Swaps at an antibody interface on an ABM domain-containing protein

The target is an ABM domain-containing protein from Gammaproteobacteria, and the binder is an antibody Fv, a VH paired with a VL. The site poses a mixed chemical problem. Greasy side chains, several of them methionines, sit close to acidic residues, glutamines and exposed backbone. A binder has to cover the first group without burying the others unsatisfied, and it has to do so with loops that hold their shape.

Target sequence: MAILELVTFKLAAGISNTEFLAENEKLNNWVKSQPGFEYRALAQAEDGSWTDTVFWQNMENASAAQQSFGEEPSLQGMMKVIDMESVKVDHQQIHTMQAPA
Starting binder, VH and VL: VH: QVQLVQSGAEVKKPGSSVKVSCKASGGTLSKHWIGWVRQAPGQGLEWVGSVFPSSGATNYARKFQGRVTITADKSSNIAYMELTSLRFEDTAVYYCARLERHEPKKTLKLPSLYIDVWGQGTTVTVSS VL: QSALTQPPSASGSPGQSVTISCTGTYNNIGNYNYVSWYQQHAGKVPKLMIFEDSTRPSGVPDRFSGSKSGNTASLTVSGLQAEDEADYYCSSSDAYFNLQVFGGGTKLTVL

Structure prediction before any mutation:
């Protein structure tokens, strides 16, 4: 049962978009190797807040990736650039999904 | 059954550093986050931070960022917490803790960590 | 000080029930976060009493129960006994990175 993971957050005080996006490249490389990973989109709203949307094949895959994320040494820099107290996470069952041919 | 055995009491001067060890017996640390909790005299429990021994990944409470280093040697089953630039307010009992993860029964909730094993505590006294 | 608020003290007579509250926010209790409870007798190491809001580990008497509603978690001790006199701490972790947060503690006195 496919899952949409929705994460919203703000950057830590004094962190530029450029600094954050450098750490995001490491996250992109890591997430591509996670079991059940399907798609990811990272977006920023006009107020500067960020939304990270990830599609997983099932909830077991999403949960295992969340555990692996905290344990991954290459992602330690990401943890320093995000305001961790601002992070909100939600998991939703995907009923339909379409992509261009 | 897993036991966490900590190093002995320390008396330190302000401005110095302390390093406390925590050895696991009866099991391995490699699959668990190892955390540190302190308790000043007459005060409550305070989270310091944690390490995942297999990868060396760490998470520190904001209050201790820049002064604490938490490490682990998975081959010897020992975790360490080092606190630098000691102040009188750092006088406390320091506990190591093994964190466990239990999968919730509801399918859309992430599991969380809790402390299932505590070390005996190490008293650190900062005095001049 | 503490992100989770507990009353500093609670009391009851033997055989009564006592409930200790732990109030936080949406981000540290209400959303995904699970609450644990720890018992600490004077001079002793803390002991896990409840995890995942309401689950008792093996060996903890069933007179200890946990619940959560909104941003408030509760520990209830029924059939109060003298050995229940201790400090009680609630704890939560954030939903994503599992950083622990403790309440300030409640000193339970058995009269």
């Amino acid at each position: 049962m496919a899952i949409l993971e929705l994460v919203t957050f703000k950057l830590a005080a004094g962190i530029s978009n450029t600094e954050f996006l450098a750490e995001n490249e490491k996250l992109n490389n890591w997430v591509k190797s996670q079991p059940g990973f399907e798609y990811r989109a990272l977006a920023q709203a006009e107020d500067g807040s960020w939304t990270d949307t990830v599609f997983w094949q099932n909830m077991e895959n999403a949960s295992a990736a969340q555990q692996s994320f905290g344990e991954e040494p290459s992602l330690q820099g990401m943890m320093k650039v995000i305001d961790m107290e601002s992070v909100k996470v939600d998991h939703q069952q995907i009923h339909t999904m379409q992509a261009p041919a | 059954q897993v036991q966490l055995v900590q190093s002995g009491a320390e008396v330190k001067k302000p401005g110095s550093s302390v390093k406390v060890s925590c050895k696991a017996s009866g099991g391995t640390l490699s699959k668990h986050w190892i955390g540190w909790v302190r308790q000043a005299p007459g005060q409550g429990l305070e989270w310091v931070g944690s390490v995942f021994p297999s990868s060396g990944a760490t998470n520190y409470a904001r209050k201790f960022q820049g002064r604490v280093t938490i490490t682990a040697d998975k081959s010897s089953n020992i975790a360490y917490m080092e606190l630098t630039s000691l102040r009188f307010e750092d006088t406390a009992v320091y506990y190591c803790a093994r964190l466990e993860r239990h999968e919730p029964k509801k399918t859309l909730k992430l599991p969380s960590l809790y402390i299932d094993v505590w070390g005996q505590g190490t008293t650190v006294t900062v005095s001049s | 000080q503490s992100a989770l608020t507990q009353p500093p003290s609670a009391s009851g007579s033997p055989g009564q029930s006592v409930t200790i509250s732990c109030t936080g926010t949406y981000n540290n209790i209400g959303n995904y976060n699970y609450v644990s409870w720890y018992q600490q007798h004077a001079g002793k190491v803390p002991k896990l009493m409840i995890f995942e809001d309401s689950t008792r580990p093996s060996g903890v008497p069933d007179r200890f129960s946990g619940s959560k509603s909104g941003n408030t978690a509760s520990l209830t001790v029924s059939g109060l006994q003298a050995e229940d006199e201790a400090d009680y701490y609630c704890s939560s972790s954030d939903a994503y990175f599992n950083l622990q947060v403790f309440g300030g503690g409640t000193k339970l006195t058995v009269l």

Binder residues carry the prefix H: or L: and are numbered sequentially along each chain; residues without a prefix belong to the target. The starting heavy chain lies mostly over E71, P73 and Q76, with its third loop reaching M59, S63, Q66 and H91. The light chain covers F69, M79, M84 and V87 and the strand around V89 and D90. Everything below, structures and outcomes alike, is what a structure prediction model expects; none of it is measured, and real binding may differ. Each step is compared with the parent, the best design so far.

The first step makes two swaps, H:S55K and H:P111K. In the parent, the H:S55 side chain hydrogen-bonds to the backbone of E71 and rests on P73, while H:P111 only grazes S63. The pair is computed to be neutral, so the parent stays. H:K55 still lies against E71 and P73 but loses the hydrogen bond, and H:K111 has only loose contacts with S63, Q66 and Q67. Lysine's charge may suit the acidic E71, roughly offsetting the lost bond.

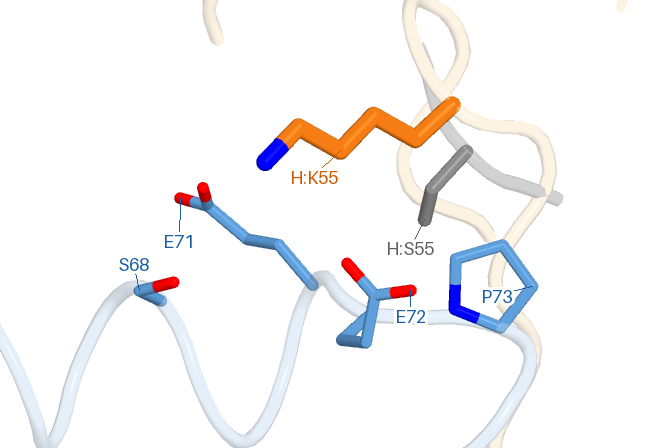
H:S55K near S68, E71, E72 and P73, with the old side chain in gray, the new one in orange and the target's residues in blue. Throughout, dashed lines are the polar contacts of just the one model drawn; only those that persist from model to model count as bonds in the text.

Next come H:F52D and L:N27S. H:F52 lies against E71, and L:N27 sits loosely near E85 and K88. Together they are computed to be strongly unfavorable, and the parent stays. The model finds no reliable placement for the changed design, so there are no new contacts to read. A likely factor is that aspartate puts a negative charge beside the negative E71, though the pair is not separated here.

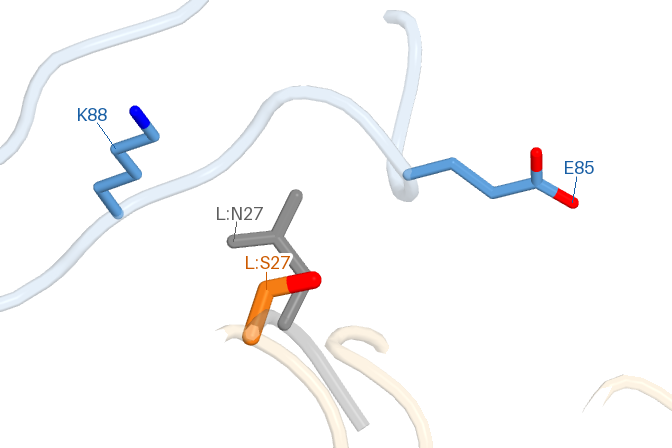
L:N27S near E85 and K88, with the variant laid onto the earlier design's pose.

The third step is a single swap, L:Y32N. The tyrosine packs against V89 and D90 and hydrogen-bonds to D90 and to the backbone of H91. Its replacement is computed to be neutral, and the parent stays. L:N32 keeps only a faint contact with D90, while H:L108 picks up Q92 and L:Y26 picks up K88. Those small gains may offset the loss, which suggests that the aromatic ring is not essential at this spot.

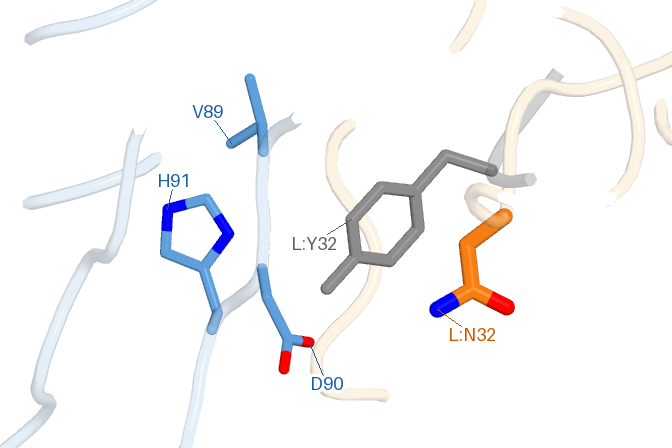
L:Y32N near V89, D90 and H91.

H:S55V and H:L110A follow. H:S55 holds the E71 backbone and touches P73; H:L110 packs on M59, S63, Q66 and H91. This combination is computed to be strongly unfavorable, and it is dropped. No dependable pose emerges. Valine cannot make serine's side-chain hydrogen bond, and alanine is too small to fill leucine's space, but the step cannot say which loss matters more.

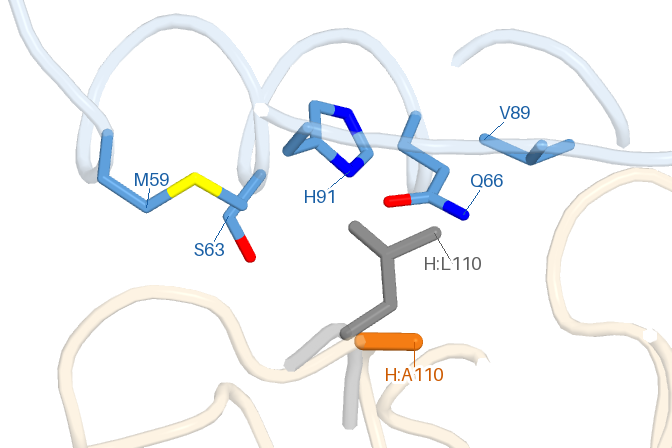
H:L110A near M59, S63, Q66, V89 and H91.

H:S55 changes again in H:S55T, this time alongside H:R101V. Besides the serine's contacts with E71 and P73, the parent has H:R101 hydrogen-bonding to Q66 and packing on Q67. The result is computed to be strongly unfavorable, so the parent is kept, and once more the binder is not placed with any certainty. Valine removes the arginine's charge and its hydrogen bonding, a plausible cost beside glutamines; the share due to threonine stays unknown.

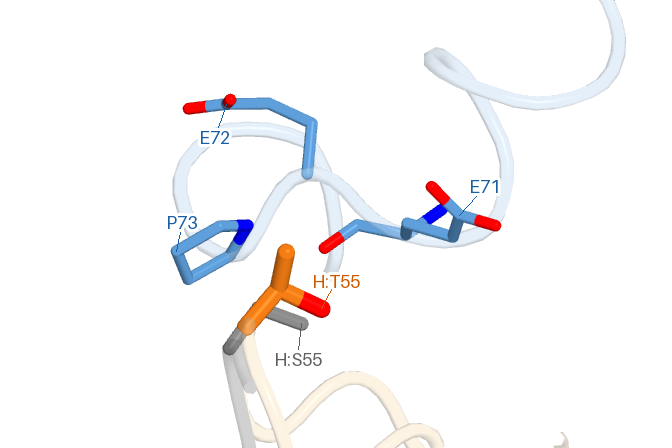
H:S55T near E71, E72 and P73, with the variant laid onto the earlier design's pose.

Now L:Y32Q is paired with L:D94I. L:Y32 has the contacts already described with V89, D90 and H91, and L:D94 has no steady partner on the target. The pair is computed to be favorable and becomes the new parent. L:Q32 is only loosely in contact with V89 and D90, L:I94 lightly meets M84, and H:L110 lets go of M59 and S63. Counted by contacts this looks like a loss, so they do not explain the gain; replacing an acidic residue with a greasy one near M84 may contribute.

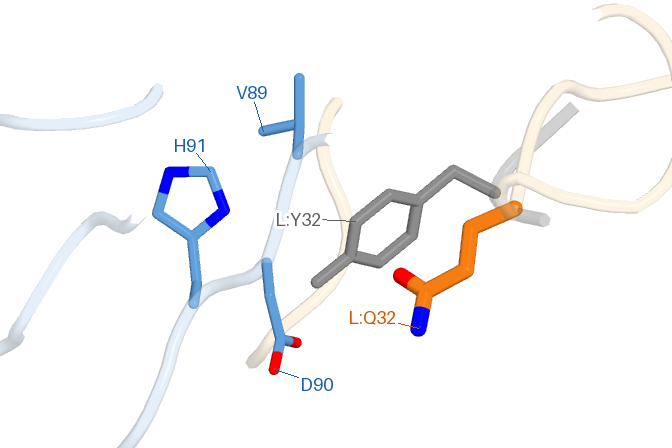
L:Y32Q near V89, D90 and H91.

H:W33H is tried alone. The tryptophan lies over G70 and E71. Shrinking it to histidine is computed to be favorable, and the swap is carried forward. H:H33 keeps its contact with G70 but no longer packs on E71, and the neighboring H:N59 now reaches M79. One reading is that the smaller, more polar ring fits better beside the acidic E71 and leaves the rest of the loop room to settle.

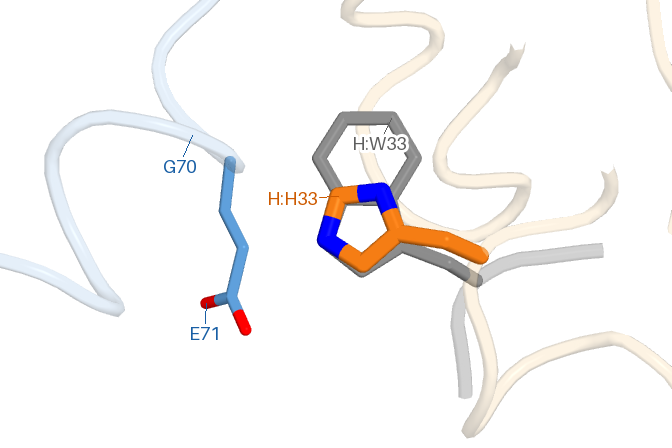
H:W33H near G70 and E71.

H:P104V is also a lone swap, in the third heavy loop, where H:P104 has no steady contact with the target. It is computed to make little difference, and the parent stays. H:V104 touches nothing either, yet H:R101 loses its hydrogen bonds to Q66 and to the backbone of S63. The contacts do not show why losing them costs so little.

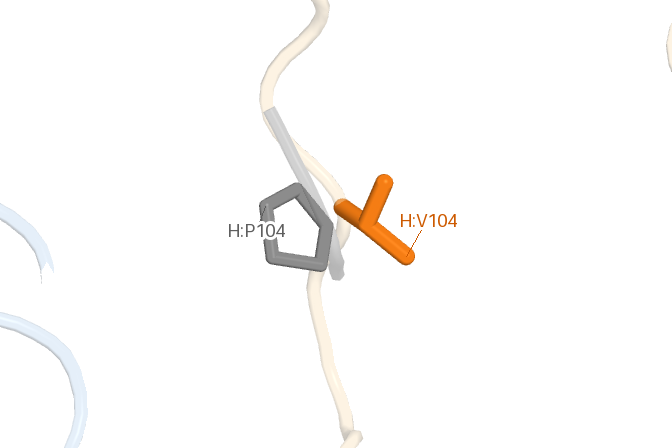
H:P104V, with no target residue close enough to be drawn.

The ninth step joins H:P111S with L:N28L. H:P111 is only loosely near S63 and Q66, and L:N28 has no steady contact. The two together are computed to be favorable, giving a new parent. H:S111 hydrogen-bonds to Q66 through its backbone and to Q67 through its side chain, and H:R101 trades its bonds to S63 and Q66 for a salt bridge with E71. L:L28 still touches nothing. A small polar residue plausibly suits the two glutamines, though the gain belongs to the pair.

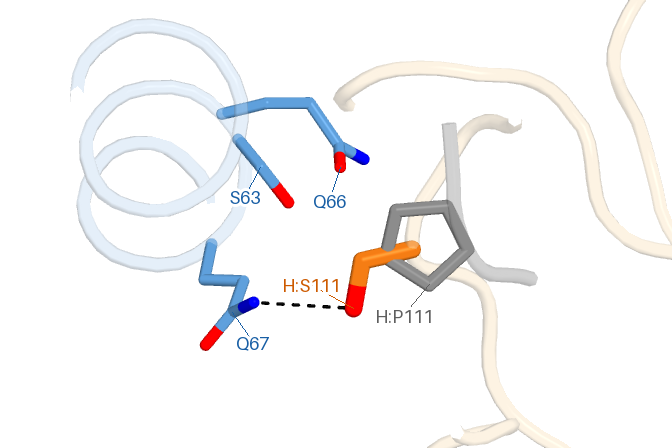
H:P111S near S63, Q66 and Q67.

The next pair is H:S55L and L:N27G. H:S55 still holds the E71 backbone and P73, while L:N27 now hydrogen-bonds to the backbone of V87 and packs on K88. The combination is computed to be unfavorable, and the parent stands. H:L55 packs on E71 and P73 without the hydrogen bond, L:G27 barely meets V87, and L:F97 slips off I82. Both new residues lack a polar side chain where the old ones were using theirs, which probably explains part of the drop.

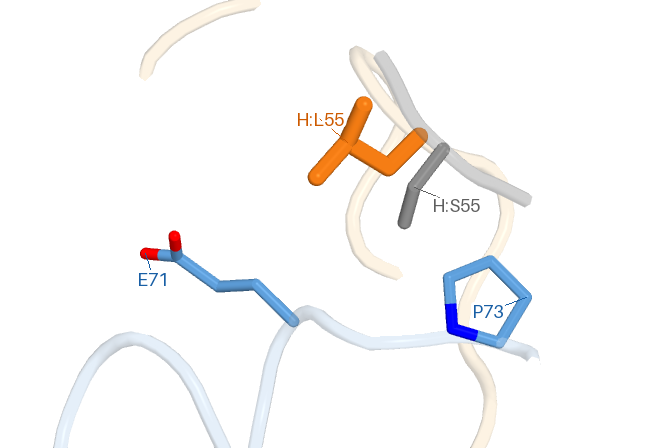
H:S55L near E71 and P73.

H:A57D comes with L:Y96R. H:A57 lies against E71; L:Y96 hydrogen-bonds to E5 and packs on E5, Q66, F69 and V89. The pair is computed to be strongly unfavorable and is not kept. No trustworthy pose results. Aspartate facing E71 sets two negative charges near each other, and arginine gives up the tyrosine's aromatic ring next to F69; either could hurt, and the step does not separate them.

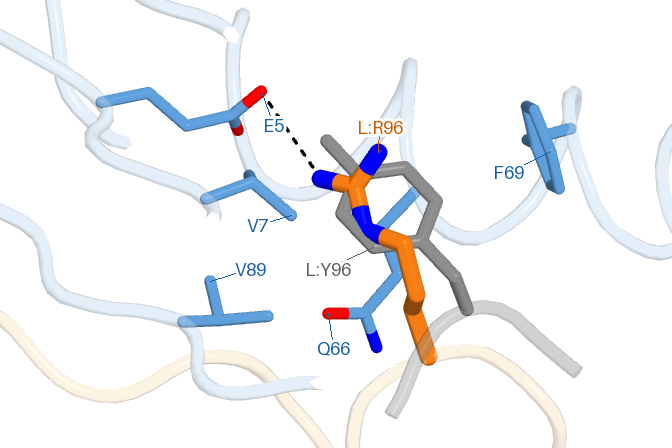
L:Y96R near E5, V7, Q66, F69 and V89.

H:T58S is a minimal swap, removing one methyl group. H:T58 bonds to Q76 twice, once through its backbone and once through its side chain. The outcome is computed to be neutral, so the parent remains. H:S58 keeps the backbone bond and loses the side-chain one, and L:F97 loses its contact with F69. The surviving backbone bond may be the more important of the two.

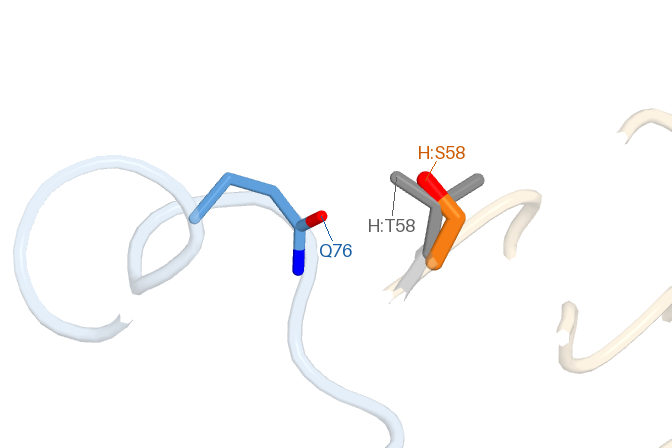
H:T58S near Q76.

L:Y96R returns, now with H:L108G. H:L108 packs on H91, and L:Y96 has the same contacts as before with E5, Q66, F69 and V89. This pair too is computed to be strongly unfavorable, and the parent stays. Here a pose can be read: L:R96 forms a salt bridge with E5 and still lies on Q66 and F69, but V89 is lost, H:G108 barely reaches M59, and H:T58 drops its backbone bond to Q76. The new charge pair evidently does not make up for the other losses, among them the tyrosine's ring.

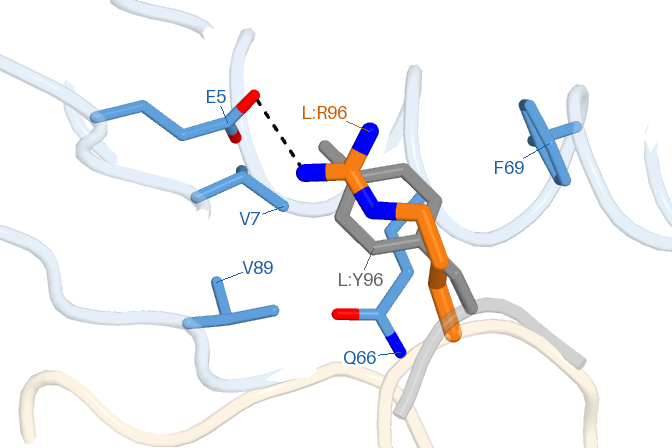
L:Y96R near E5, V7, Q66, F69 and V89.

H:R101K is joined by L:I94R. H:R101 hydrogen-bonds to and packs on Q67 and forms the salt bridge with E71; L:I94 packs on E85. The two are computed to be unfavorable, and neither is kept. H:K101 touches only Q67, and L:R94 still lies against E85. H:L110 gains M59, but H:L108, L:A95 and L:F97 lose H91, V89 and V87 in turn. Lysine keeps the charge but not the bridge to E71, a likely part of the cost.

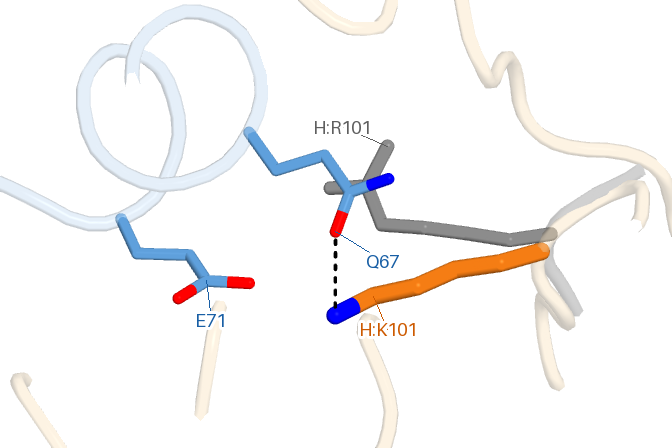
H:R101K near Q67 and E71.

H:A57M stands alone. The alanine touches only E71. Lengthening it is computed to be favorable, and the methionine enters the parent. H:M57 packs across G70, E71, E72, L75, Q76 and M79, while H:H33 gains a hydrogen bond to E71 and L:Q32 packs on H91. A long, greasy side chain probably covers the nonpolar L75 and M79, which alanine is too short to reach.

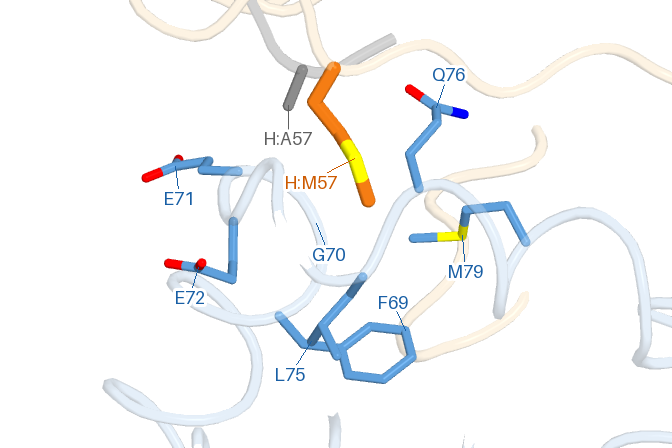
H:A57M near F69, G70, E71, E72, L75, Q76 and M79.

H:S55A and L:F97L are made together. H:S55 bonds to the E71 backbone and touches P73; L:F97 packs on F69, M79, I82, M84 and V87. The outcome is computed to be strongly unfavorable, and the parent is unchanged. H:A55 keeps only P73, and L:L97 loses F69 and I82. H:R62 gains E85, but H:L108, H:L110 and H:S111 lose H91, V89 and S63. Leucine is smaller than phenylalanine and has no ring, so it likely fills the greasy pocket less well; the lost serine bond may add to this.

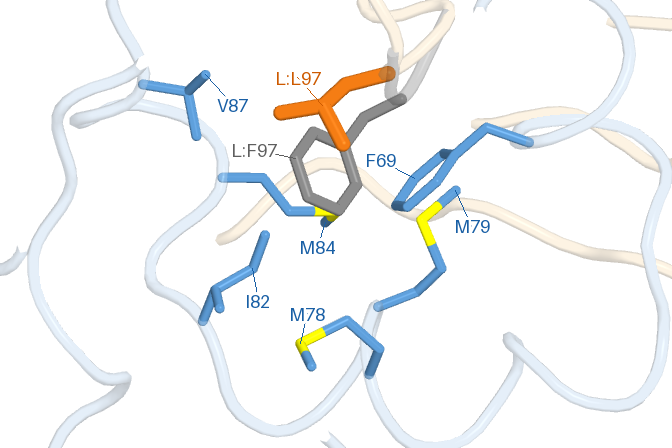
L:F97L near F69, M78, M79, I82, M84 and V87.

The seventeenth step is L:L99R on its own. L:L99 sits loosely by M84 and E85. The swap is computed to be strongly unfavorable, and the parent holds. L:R99 does form a salt bridge with E85, and H:L110 and L:Q32 gain contacts, but H:S111 loses both S63 and Q66. The contacts do not fully account for so large a drop; a charged residue may simply be costly next to M84.

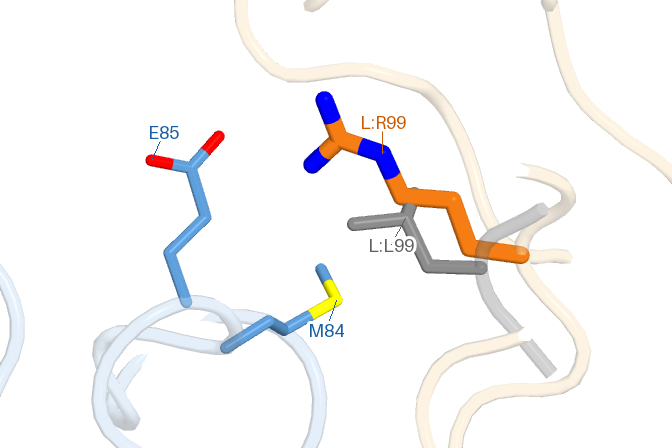
L:L99R near M84 and E85.

The best design is therefore the parent set by H:A57M, which also carries H:W33H, H:P111S, L:N28L, L:Y32Q and L:D94I. It is computed to be strongly favorable relative to the starting binder.

Final binder, VH and VL: VH: QVQLVQSGAEVKKPGSSVKVSCKASGGTLSKHHIGWVRQAPGQGLEWVGSVFPSSGMTNYARKFQGRVTITADKSSNIAYMELTSLRFEDTAVYYCARLERHEPKKTLKLSSLYIDVWGQGTTVTVSS VL: QSALTQPPSASGSPGQSVTISCTGTYNLIGNQNYVSWYQQHAGKVPKLMIFEDSTRPSGVPDRFSGSKSGNTASLTVSGLQAEDEADYYCSSSIAYFNLQVFGGGTKLTVL

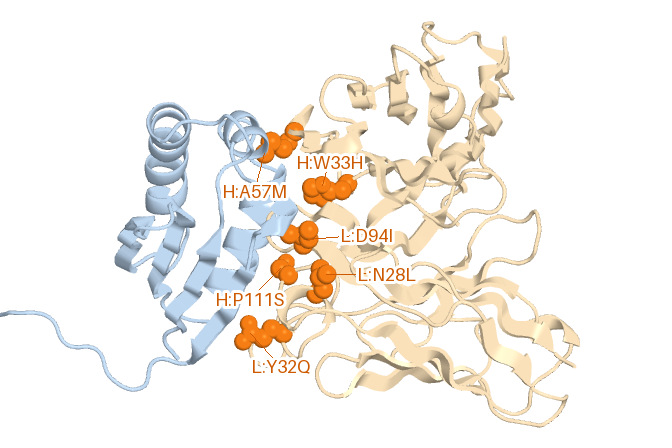
The whole final complex, target in pale blue and binder in pale orange, with the side chains that differ from the start as orange spheres.

Taken together, the predictions favor a binder that matches each patch of this target in kind. Around E71, they favor a small polar residue at H:S55, where no replacement improves on serine, although every one was tested with a partner swap. They favor histidine over tryptophan at H:33 and a long nonpolar side chain at H:57 that reaches L75 and M79. Arginine at H:101 can pair with E71, and serine at H:111 suits Q66 and Q67. At H:58, the backbone bond to Q76 seems to matter more than the side chain's.

On the light chain, the predictions favor aromatic residues at L:96 and L:97, over F69 and the methionines, and a nonpolar residue at L:99. L:32 tolerates the loss of its ring, and asparagine at L:27 uses its polar side chain on the V87 backbone. What to avoid is a negative charge facing E71, as both designs with a new aspartate there fare badly, and a positive charge placed among the greasy contacts merely to reach E5 or E85. A new salt bridge is no guarantee of a better predicted binder if the packing around it suffers.